The starting design is a 65-residue minibinder that lays one of its β-strands alongside a strand of its target, a polyketide cyclase from Nocardioides.

Target sequence: MRTSYSFSASWVTPASMAEVASVVSDLERYPEWWPQVRAVAKIDDDTARVLCRAALPYTLDLVLHAVSREAPVLEVALSGDLDGWVRWTLSEADGGTRTEFEQEVAARGALAAASYVARPLLRWNHDRMMAGCRAGLERRLV

Starting design: DIPEIKRVRLAAREDDVVTEYDPEVESYSATRIGDYYLISLSFTYIGRDGREKTMNITYEKPAPQ

All structures and binding outcomes here are computed predictions, with nothing measured in an assay.

The binder's first strand makes backbone hydrogen bonds from Arg9, Ala11 and Arg13 to target Lys42, Val40 and Arg38, respectively. On one side of this pairing, its second strand faces a target helix bearing Glu28, Arg29, Pro31 and Glu32. On the other, binder side chains cover target Ala41 and Ile43, and the fifth strand reaches across to target Thr47, Arg49, Leu51 and Val63. Each step alters the working design, meaning the best one so far.

Step 1 combines A12W, R13W, E20Y and K61E. Binder Ala12 grazes target Arg38 and Ala39, while Arg13 rests against target Pro35 and Arg38 and hydrogen-bonds to the backbone of Pro31. Binder Glu20 and Lys61 form salt bridges with target Arg29 and Asp44.

Predicted affinity is lower, and the swaps are dropped. Trp12 gains contact with target Ala39 and Leu51, and Tyr20 bonds to target Glu32, but both salt bridges and the Pro31 bond disappear. These losses may outweigh the gains, though no single swap can be blamed.

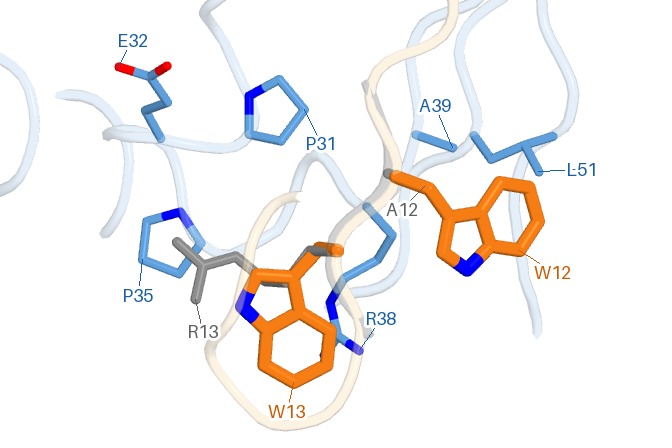
R13W and A12W near target Pro31, Pro35, Arg38, Ala39 and Leu51, with old side chains gray, new ones orange and target residues blue. Each close-up shows one of several predicted models, with close polar atoms joined by dashes; a bond that most other predictions lack is treated as absent in the text.

Step 2 is V8I, at a first-strand valine that leans on target Ile43. Predicted binding is essentially unchanged, so valine stays. Ile8 keeps the contact while binder Ile5 and Leu41 lose theirs with Ile43, suggesting that the extra methyl group only redistributes the packing.

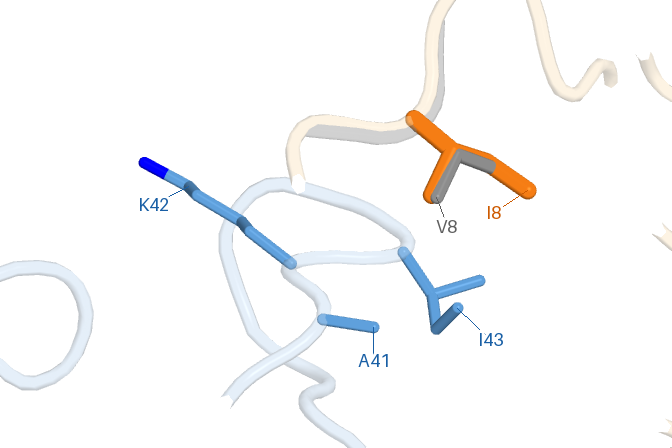
V8I beside target Ala41, Lys42 and Ile43.

Step 3, E20L, replaces the second-strand glutamate that pairs with target Arg29 and lies near target Glu32. The predicted affinity is about the same, and the swap is not kept. Leu20 only brushes Arg29. Losing the salt bridge may be offset by relieving repulsion from the like-charged Glu32.

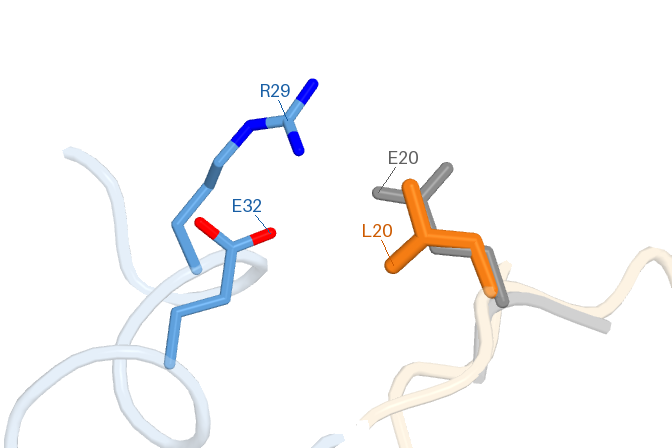
E20L facing target Arg29 and Glu32.

Step 4 makes V18A, where the second strand meets target Pro31 and Glu32. This leaves predicted binding much as it was, and valine remains. Alanine reaches the same residues, and binder Ala11 and Arg13 now also settle against Pro31, which perhaps compensates for the smaller side chain.

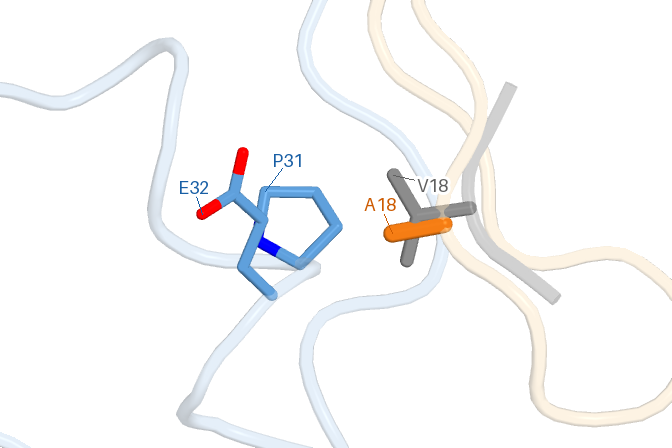
V18A against target Pro31 and Glu32.

Step 5, V8W, returns to the valine touching target Ile43. Predicted affinity is far lower, and the swap is rejected. Trp8 hardly meets target Lys42 and Ile43, while binder Ile5, Phe43 and Ile57 lose their contacts with target Ile43, Ala41 and Val63. A site that accepts valine or isoleucine probably cannot fit an indole ring without disturbing its neighbors.

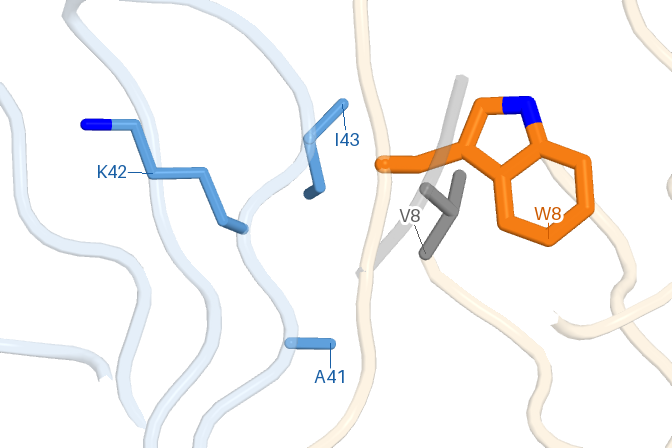
V8W beside target Ala41, Lys42 and Ile43.

Step 6 applies V8F, R9M, L10V and R13L along the first strand. Binder Val8 and Leu10 touch target Ile43 and Ala41, Arg9 forms a salt bridge with target Glu28, and Arg13 engages target Pro31, Pro35 and Arg38.

Predicted binding is greatly reduced, so the working design stands. The variant cannot be placed reliably on the target, leaving no new contacts to interpret. Bulk at position 8 and removal of the arginines are plausible causes that this step cannot separate.

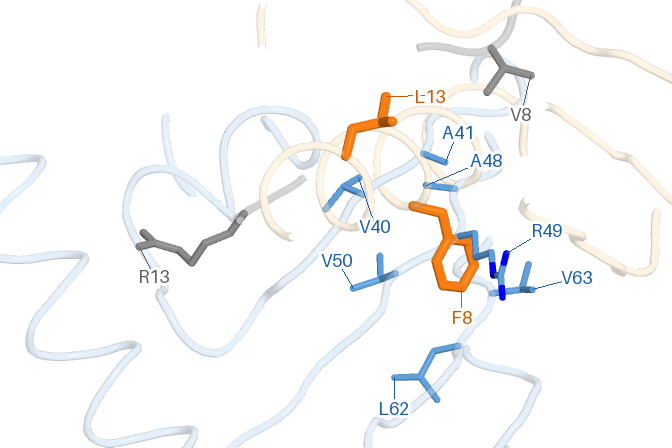
V8F and R13L, with the variant laid onto the earlier design's pose, shown with target residues including Val40, Ala41, Arg49 and Val63.

Step 7 is L10Q, at the leucine lying over target Ala41. Here predicted affinity is much lower, and leucine is retained. No dependable binding arrangement emerges. Glutamine may place its flexible amide where it sheds water without finding a hydrogen-bond partner, though that would not rule out every polar residue.

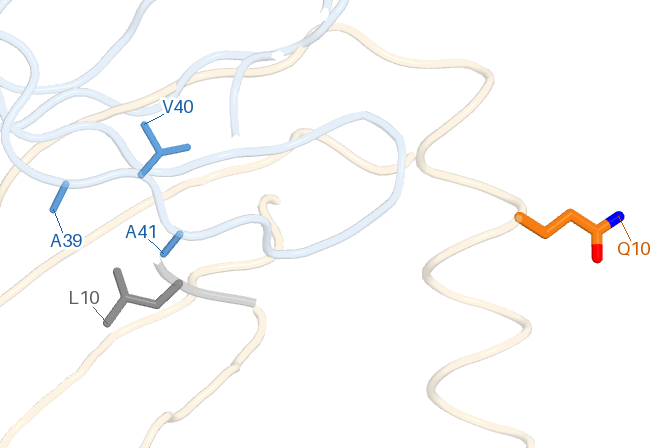
L10Q, superimposed on the earlier design's pose, near target Ala39, Val40 and Ala41.

Step 8, F43V, changes a fourth-strand phenylalanine that also touches target Ala41. There is little change in predicted binding, and the swap is set aside. Binder Val43 has no steady contact, and some packing on target Ile43 and Val63 is lost too. The contacts do not explain why this costs so little.

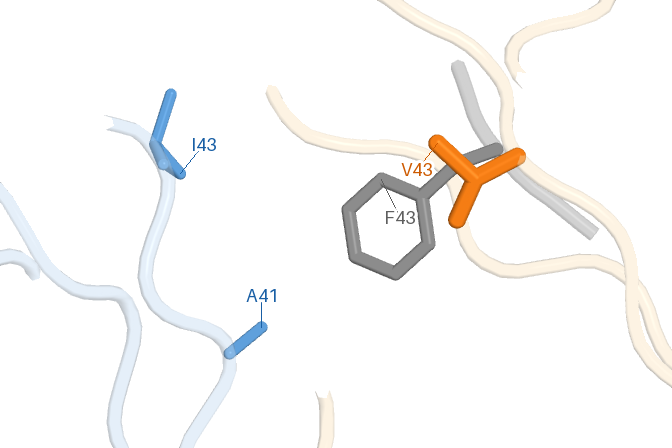
Binder swap F43V near target Ala41 and Ile43.

Step 9 makes A11S, at the first-strand alanine whose backbone pairs with target Val40. Predicted binding is improved, and Ser11 enters the working design. The pairing persists, and serine adds hydrogen bonds to target Arg29 and the backbone of target Glu28. Its small hydroxyl group likely helps by tying the strand to the target helix, even though binder Leu41, Phe43 and Ile57 give up some packing.

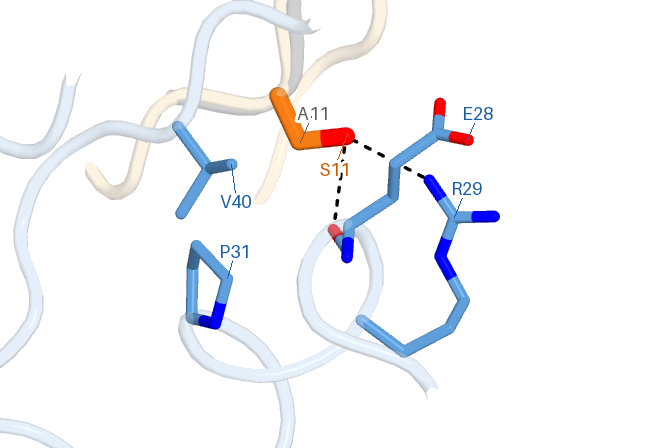
A11S among target Glu28, Arg29, Pro31 and Val40.

Step 10 brings together A12V, E20N, P23L and S27T. Binder Ala12 skims target Arg38 and Ala39, and Glu20 pairs with target Arg29 close to Glu32. Binder Pro23 and Ser27, on the second and third strands, have no steady target contact.

Predicted affinity is higher, and all four swaps are carried forward. Val12 and Asn20 touch the same neighbors only lightly, while Leu23 and Thr27 stay out of contact. Binder Ser11 loses its bond to target Arg29, and Tyr59 loses a contact with target His65. The contacts offer no clear explanation. Less repulsion near Glu32 or a steadier sheet might contribute, since valine and threonine favor strands and proline disrupts them.

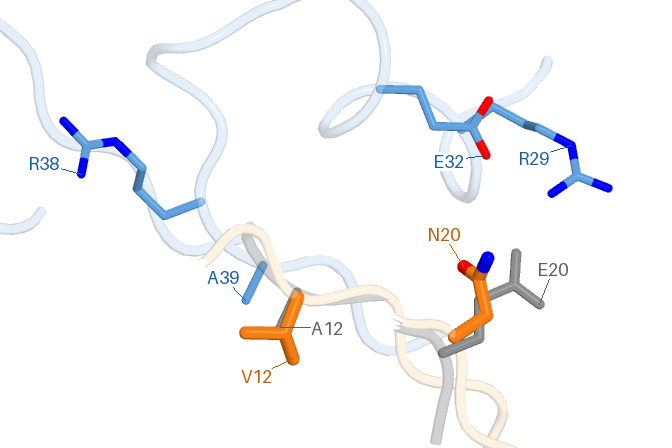
E20N and A12V with target Arg29, Glu32, Arg38 and Ala39.

Step 11 combines L10N, R13K, L41R and Y59W. Binder Leu10 covers target Ala41, and Arg13 holds target Pro31, Pro35 and Arg38. Binder Leu41 just reaches target Ile43, while Tyr59 lies across target Ile43, Thr47 and Val63.

The variant has far lower predicted affinity and is discarded. Its position on the target is too uncertain to assign contacts. Asparagine at position 10 echoes the glutamine of step 7 and is a reasonable suspect, but the other swaps may share the blame.

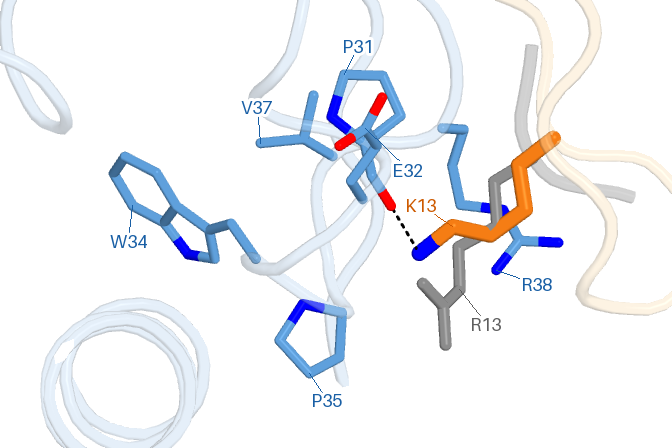
R13K near target Pro31, Glu32, Trp34, Pro35, Val37 and Arg38.

Step 12 is I2L, in the binder's opening loop, where isoleucine makes no lasting target contact. Predicted binding holds level, and Ile2 stays. Leucine makes none either, so the interface probably has little way to distinguish these isomers.

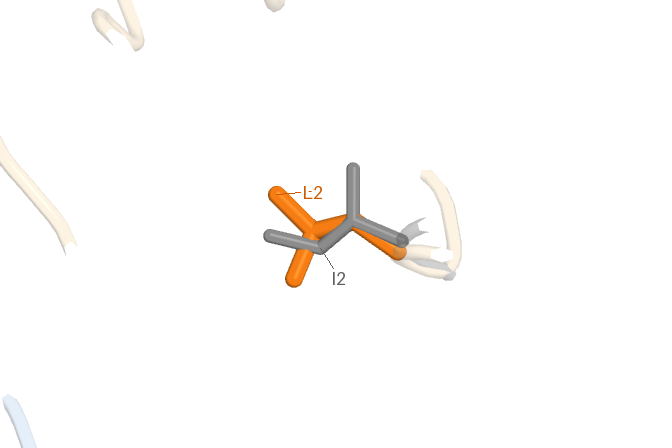
I2L, with no target residue close enough to draw.

Step 13, I5V, shortens a residue of the same loop that rests on target Ile43. With predicted affinity about the same, the swap is not adopted. Valine still reaches Ile43, so the extra carbon of isoleucine appears dispensable.

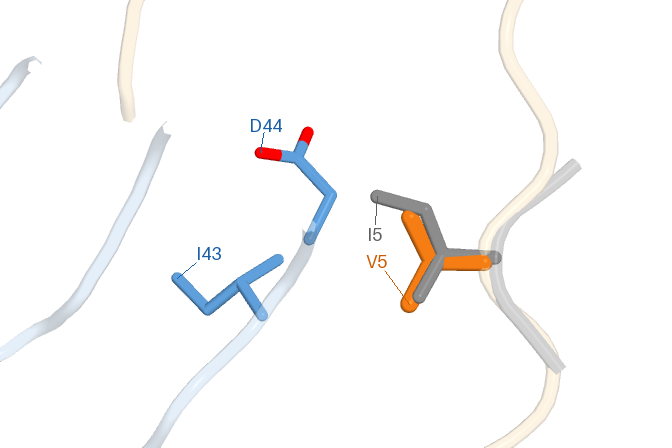
I5V beside target Ile43 and Asp44.

Step 14 joins I5V with L10H, Y59L and E60D. Binder Ile5 touches target Ile43, and Leu10 covers target Ala41. On the binder's fifth strand, Tyr59 spans target Ile43, Thr47 and Val63, and Glu60 grazes target His65.

Predicted binding is roughly unchanged, and the working design stays as it is. Val5 and Leu59 preserve the old packing, His10 hydrogen-bonds to the backbone of target Val40, and Asp60 makes a backbone hydrogen bond to target His65. Binder Phe43 also regains contact with target Ala41. Histidine may be tolerated where glutamine is not because it finds a polar partner, although the accompanying swaps could be masking a cost.

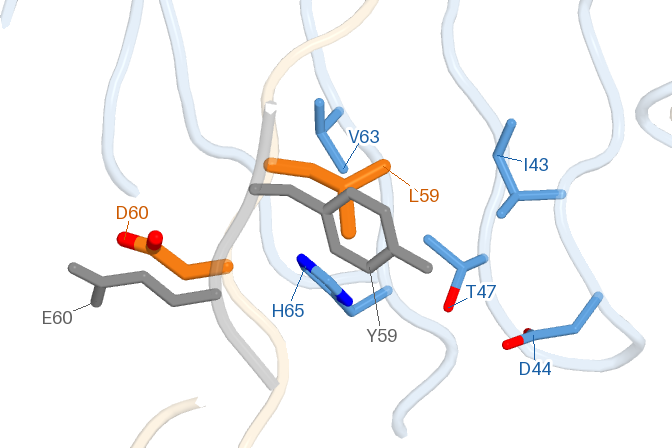
Y59L and E60D with target Ile43, Asp44, Thr47, Val63 and His65.

Step 15 makes Y37F, at a fourth-strand tyrosine without a steady target contact. No real difference in predicted affinity follows, and tyrosine is kept. Phe37 is likewise out of contact, which suggests the hydroxyl matters little to the interface. Elsewhere, binder Tyr59 picks up contact with target His65.

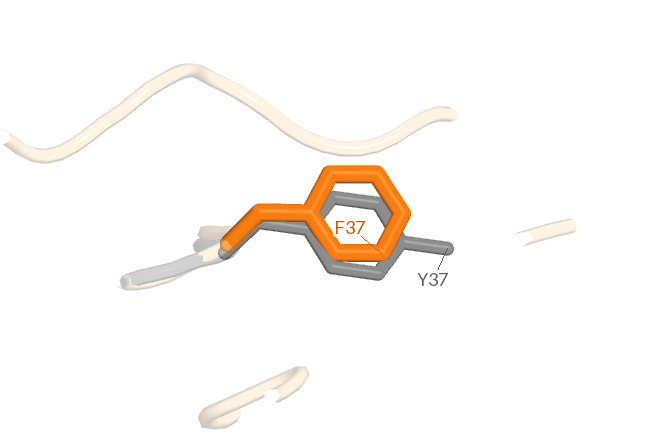
Y37F, with no target residue near enough to be shown.

Step 16 applies S11W, V18W, Y59W and E60S. Binder Ser11 bonds to the backbones of target Glu28 and Val40, and Val18 sits against target Pro31 and Glu32. Binder Tyr59 covers target Ile43, Thr47 and Val63, while Glu60 skims target His65.

Predicted binding is sharply reduced, and none of the swaps is kept. Trp11 spreads over the target helix, bonding to Glu32 and still pairing with Val40, but the Glu28 backbone bond is gone. Trp18 lacks the contact with target Pro31, and binder Ile5 leaves target Ile43. Trp59 and Ser60 keep their predecessors' contacts. The large rings may keep the binder from seating well, a reminder that more contact need not mean a better fit.

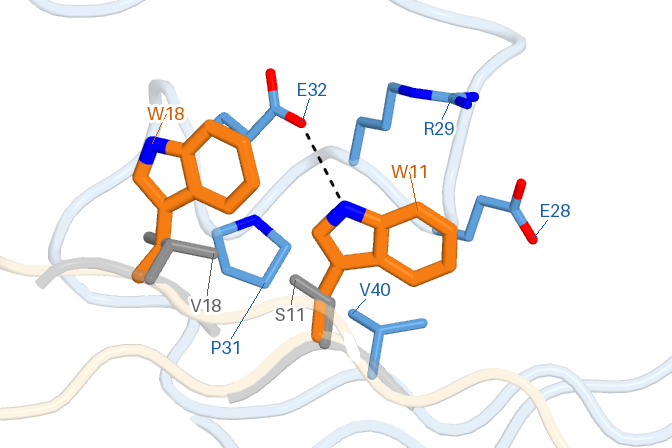
S11W and V18W with target Glu28, Arg29, Pro31, Glu32 and Val40.

Step 17 is P62K, at a fifth-strand proline with no persistent target contact. Predicted affinity stays about level, so proline remains. Lys62 finds no target partner, which likely explains the result, and a contact gained between binder Tyr59 and target His65 brings no evident benefit.

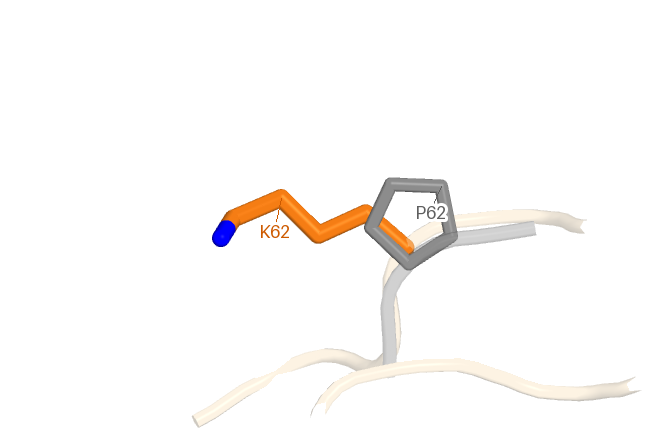
P62K, with no target residue within drawing range.

The best design overall comes from step 10 and carries A11S, A12V, E20N, P23L and S27T. Its predicted affinity is far higher than that of the starting design, and its interface is modelled with confidence.

Final design: DIPEIKRVRLSVREDDVVTNYDLEVETYSATRIGDYYLISLSFTYIGRDGREKTMNITYEKPAPQ

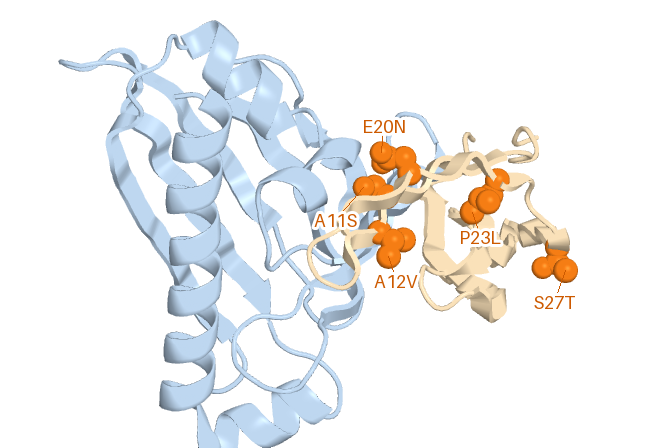
The whole final complex, with the target pale blue, the binder pale orange and the side chains that differ from the start as orange spheres.

Against this target, the predictions favor a binder strand whose positions 9, 11 and 13 pair with the backbone of target Lys42, Val40 and Arg38. The clearest side-chain lesson is at binder position 11, where a small hydrogen-bond donor, serine, reaches the backbone of target Glu28. The best design also keeps Arg9 against target Glu28, Arg13 against target Pro31 and Pro35, and Lys61 against target Asp44, though none of these is tested alone. Val12, Asn20, Leu23 and Thr27 in the binder are supported only as a group.

Over target Ala41, Ile43 and Val63, the predictions favor mostly nonpolar cover from the binder: valine or isoleucine at positions 5 and 8, leucine at 10, and tyrosine at 59. Histidine at 10 and leucine at 59 are tolerated in one combination. Binder positions 18, 20 and 43 are more forgiving, and the swaps at 2, 37 and 62, which make no steady contact, offer no gain. The predictions argue against tryptophan at 8 and glutamine at 10 and, with less certainty about the individual causes, against replacing Arg13 or crowding large aromatic rings against the target helix.